# A minibinder for a Kribbella tyrosine phosphatase family protein

The target is a tyrosine phosphatase family protein from Kribbella, possibly a single domain of it.

Target sequence: MDWEGARQLGGQVYRSGPPSDAVREQLIAAGVTGVEVPDEGPDGPAYYGEALRRSPGPITSVFARIADAEAGDVLVFGDRTSMIAAMLQTLAGTPVADILDDYELELRAADETAPEPLNEGALNLYCADACLAMVAFLGSTDVAGYLTASGLTFEQLDRLREKLTG

Starting binder: EDFFWIMYEDLREFLGRLPDNDDDGDFFGDEEFESFLEALEEILERNGFDDLGRIMIEVFRRFFRRFRR

All structures and binding outcomes here are computed predictions, with no laboratory measurement behind them.

## Helices 1 and 3 and the loop at position 20

The first variant, R66L in the binder's helix 3, is predicted to leave binding about where it was. Arginine forms a salt bridge with the target's E104 but also sits near the like charge of its R108. Leucine gives up both and rests against target N124, so gains and losses may cancel. The starting design remains the current lead.

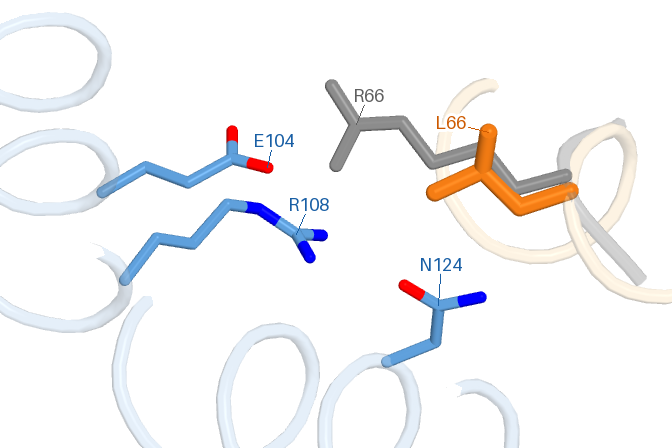
R66L, with the old side chain in gray, the new one in orange and target residues E104, R108 and N124 in blue. Throughout, dashed lines are the polar contacts of just the one model drawn; the text goes by what most predictions agree on, which may be fewer bonds.

Y8N, in helix 1, is predicted to weaken binding. The tyrosine hydrogen-bonds to the target's D129 and lies against that residue, L132 and A133. Asparagine can also form hydrogen bonds, but is probably too short and polar to replace the ring. The variant cannot be placed reliably on the target, so its own contacts are unknown.

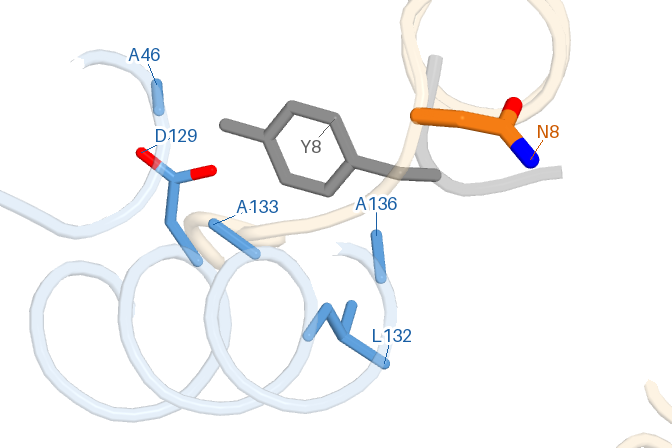
Y8N laid onto the earlier design's pose, with target D129, L132 and A133.

Back in helix 3, F63L is expected to hurt. Phenylalanine fits among the target's E104, C127, A128 and C131, and with leucine the modelled binding mode becomes uncertain. Since both side chains are hydrophobic, the ring's size and flat shape may be what matters.

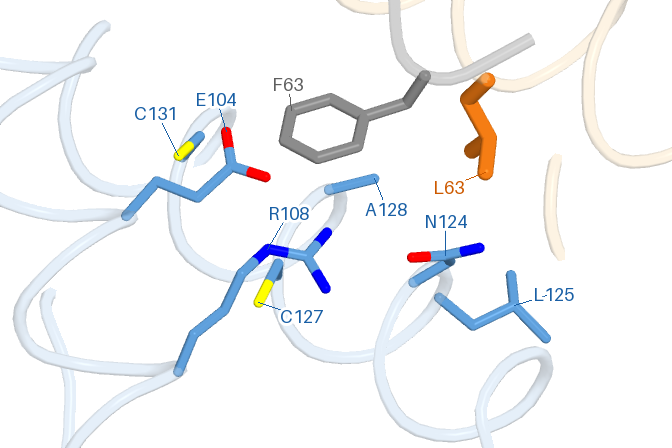
F63L among target E104, C127, A128 and C131.

The loop substitution D20Q is predicted to make little difference. D20 hydrogen-bonds to the target's A122, backbone to backbone, whereas glutamine leans on target L125. One peripheral contact seems about as good as the other, and the lead keeps aspartate.

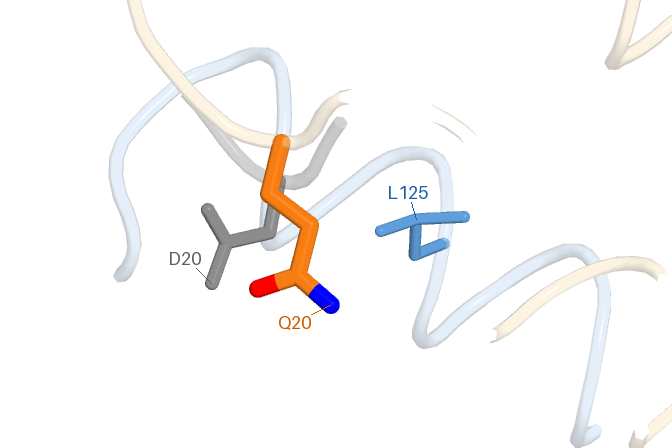
D20Q beside target L125.

Combining Y8K with F67Y is predicted to impair binding, and the complex no longer has a dependable arrangement. Lysine could in principle pair with the target's D129, but lacks the ring that covers L132 and A133. In helix 3, tyrosine adds a hydroxyl to a ring that lies against target N124 and L125. Either substitution could be responsible, although the result agrees with Y8N.

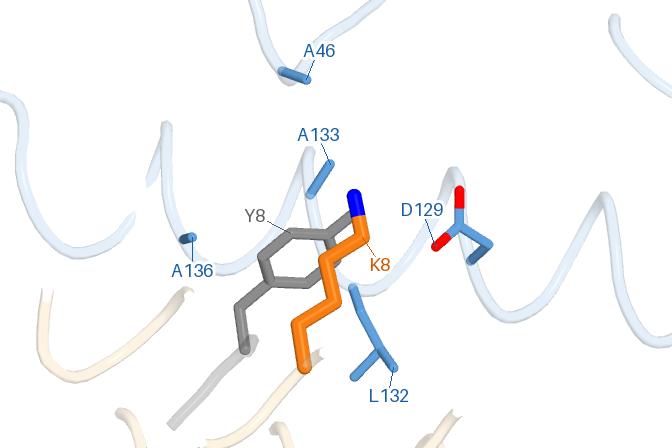
Y8K near target D129, L132 and A133.

W5M, in helix 1, is predicted to be damaging. Tryptophan spans the target's A46, A133, A136 and F137 and hydrogen-bonds to its S140. Methionine has neither the broad ring nor the NH donor, which may be why the variant finds no convincing position on the target.

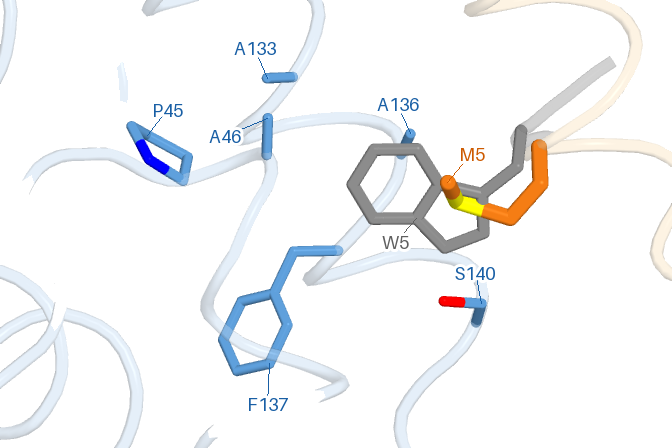
W5M with target A46, A133, A136, F137 and S140.

## Around the target's V135 and G139

F4L, also in helix 1, is predicted to strengthen binding. Leucine touches the same target residues as phenylalanine, A136 and G139, while the binder's L15 loses contact with target L132. These contacts do not explain the gain, though a smaller side chain may sit more comfortably on a surface made of alanine and glycine. This variant becomes the current lead.

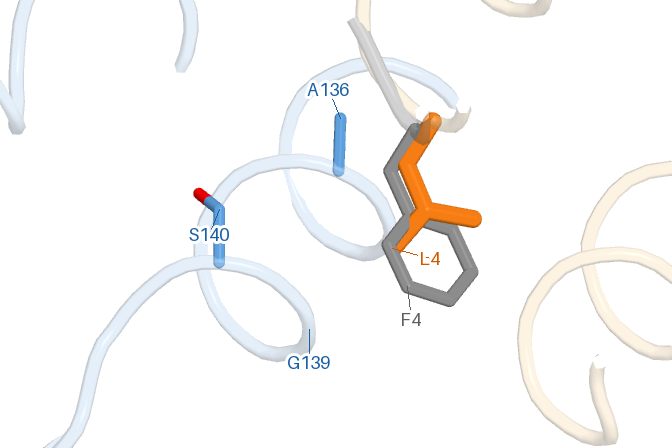
F4L against target A136, G139 and S140.

Next, L52Y in helix 3 is predicted to improve binding greatly. Leucine reaches the target's V96 and G139, and tyrosine keeps these while extending to V135 and L138. The binder's M56 also shifts its contact from target L132 to A136. The likely benefit is that the larger ring covers hydrophobic surface that leucine leaves unused. Y52 joins L4 in the lead.

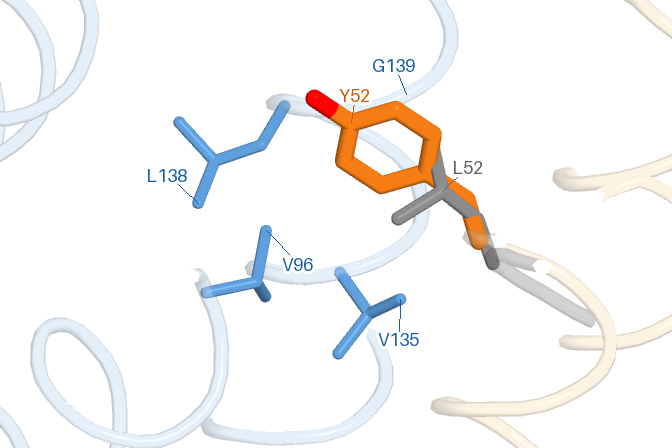
L52Y with target V96, V135, L138 and G139.

A turn further along, I55L is predicted to be tolerated, with no clear gain. Both isomers touch the target's V96 and V135, and leucine also reaches L100. The patch appears to accept either branching pattern, and the added contact does not amount to an advantage. Isoleucine stays.

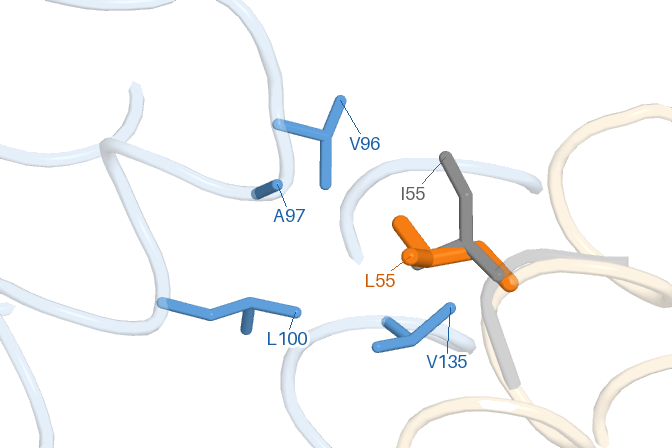
I55L next to target V96, L100 and V135.

## Across the target's N124 to S140 stretch

L11E together with F67I is predicted to weaken binding severely, leaving the binder's placement in doubt. In the lead, L11 of helix 1 lies on the target's L132, and F67 on its N124 and L125. Glutamate would bring a charge onto a hydrophobic contact, while isoleucine has less reach than phenylalanine. Both are plausible liabilities, and this variant cannot separate them.

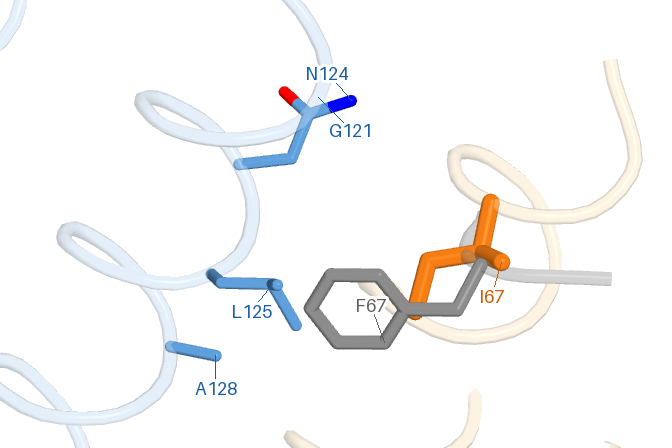
F67I near target G121, N124, L125 and A128.

With R12K in helix 1, predicted binding is essentially unchanged. Arginine lies against the target's D129, whereas lysine only grazes it. Either the retained positive charge is enough or this contact contributes little. The lead keeps R12.

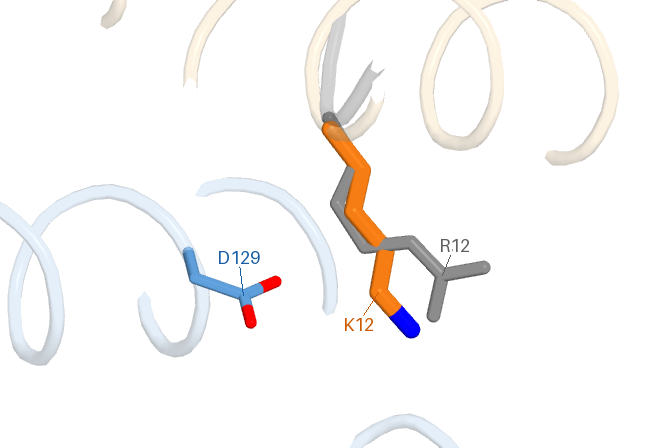
R12K opposite target D129.

W5S is expected to hurt badly. Serine makes no lasting contact with the target, so the packing against A46, A133, A136 and F137 disappears along with the hydrogen bond to S140. Taken with W5M, this suggests that the site needs tryptophan's large ring, and that neither a flexible hydrophobic chain nor a small hydrogen-bonding group can stand in for it.

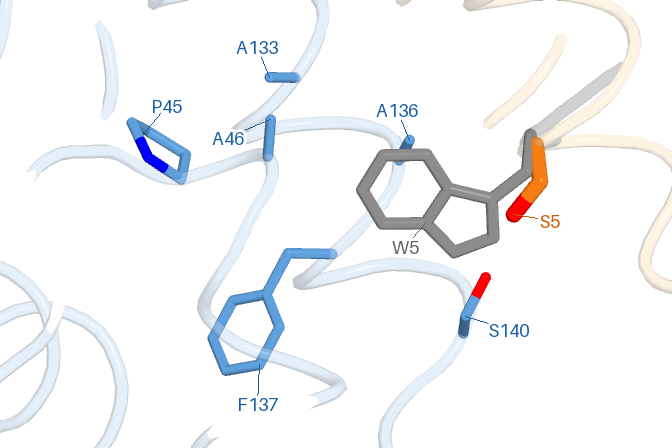
W5S with target A46, A133, A136, F137 and S140.

For F60Y in helix 3, binding is predicted to be greatly impaired. Both rings touch the target's L132, so the contacts offer no explanation. One possibility is that the added hydroxyl lands in nonpolar surroundings without a hydrogen-bond partner, disturbing the interface or the binder's own core. Phenylalanine is retained.

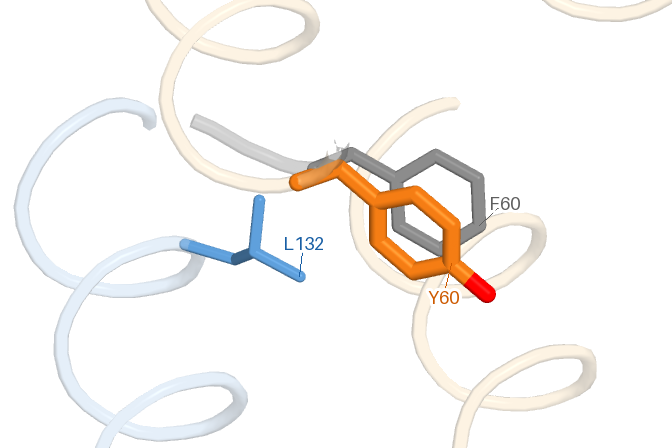
F60Y beside target L132.

## The binder's termini and the loop by the target's L125

Pairing E1S with R66L is predicted to be advantageous. At the N-terminus, glutamate only brushes the target's G139 and S140, while serine settles against S140. L66 again trades the E104 salt bridge and the proximity of R108 for contact with target N124. R66L alone made little difference in the starting design, which hints at a role for serine, but E1S is never tested alone and the lead has since changed. The gain therefore belongs to the pair, and both substitutions are carried forward.

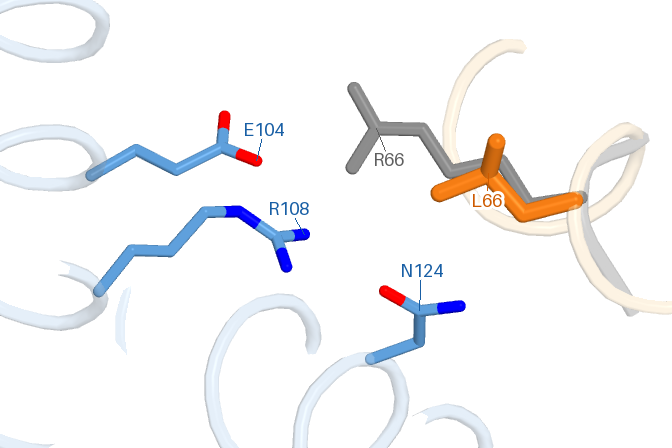
R66L with target E104, R108 and N124.

F63L with R69K is predicted to impair binding. Leucine keeps the target's A128 but exchanges E104, C127 and C131 for N124 and L125. Meanwhile the binder's F67 loses target N124, and its M56 regains L132. At the C-terminus, lysine forms a salt bridge with target E120, where arginine had no stable partner. Since F63L is also unfavorable alone, leaving the site by C127 and C131 is the likelier cause, and the new salt bridge does not make up for it.

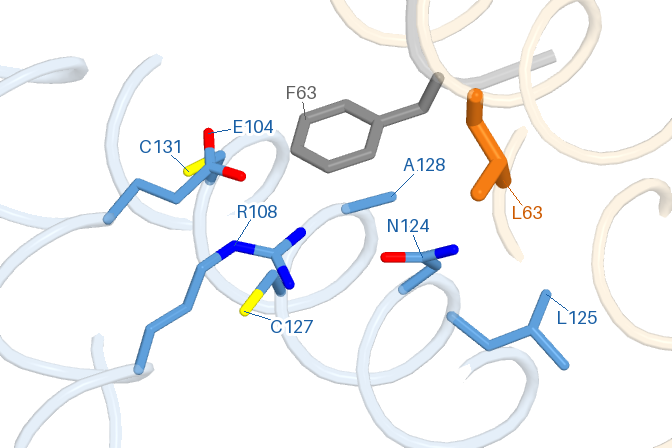
F63L among target E104, N124, L125, C127, A128 and C131.

In the loop after helix 1, P19H is expected neither to help nor to hurt. Proline makes no consistent contact, while histidine reaches the target's G121 and L125. Elsewhere, the binder's F60 loses touch with target L132. The changes may offset each other, or both may be minor, and proline stays.

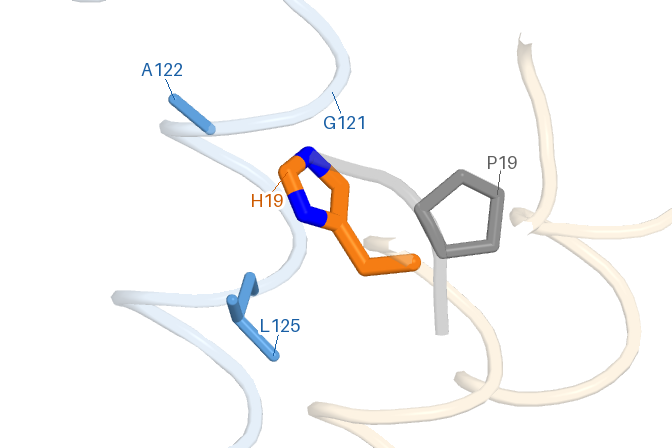
P19H near target G121, A122 and L125.

The neighboring substitution L18V is predicted to have little effect on binding. Valine sits more firmly on the target's L125 than leucine, which only skims it. As at positions 19 and 20, added contact with L125 brings no clear benefit, so the lead is unchanged.

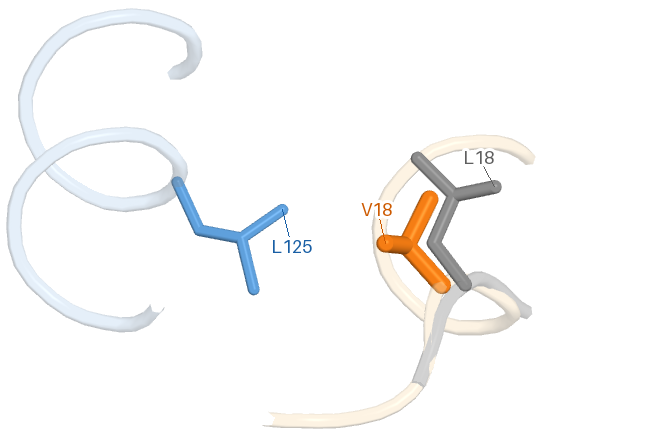
L18V against target L125.

## The whole interface

The best design carries E1S, F4L, L52Y and R66L. It is predicted to bind far more strongly than the starting design, and its interface is modelled with confidence.

Final binder: SDFLWIMYEDLREFLGRLPDNDDDGDFFGDEEFESFLEALEEILERNGFDDYGRIMIEVFRRFFRLFRR

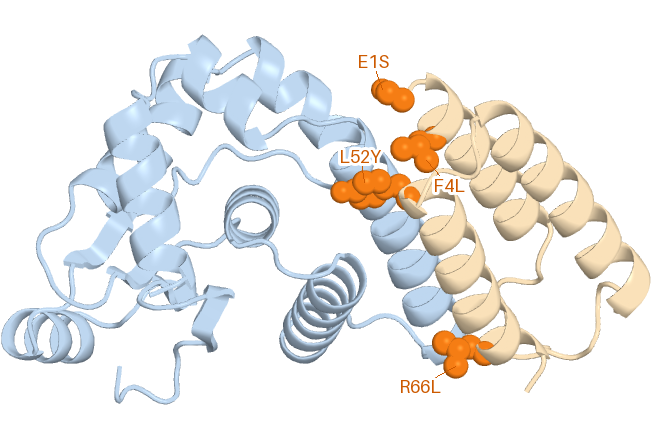
The final complex, with the target in pale blue, the binder in pale orange and the side chains that differ from the start as orange spheres.

The predictions favor a binder that lays helices 1 and 3 over the target's largely hydrophobic surface from N124 to S140, with aromatic rings at the main anchor points. Binder W5 covers target A46, A133, A136 and F137 and hydrogen-bonds to S140. Binder Y8 combines packing on L132 and A133 with a hydrogen bond to D129, and F63 occupies the site beside C127 and C131. Tyrosine at position 52, reaching target V135 and L138, gives the largest predicted gain.

Around these anchors, the models prefer leucine to phenylalanine at position 4 and accept isoleucine or leucine at 55. They also favor S1 and L66 as a pair. Binder L11 and F67 are best left as they are, although the evidence comes only from double substitutions. Position 12 takes either arginine or lysine opposite target D129, and the loop at 18 to 20 tolerates the changes tried without benefiting from them.

The predictions argue against smaller, nonaromatic side chains at 5, 8 and 63, and against adding a hydroxyl to F60. They also suggest that an extra contact or salt bridge at the edge of the interface is a poor exchange for a well-seated aromatic ring.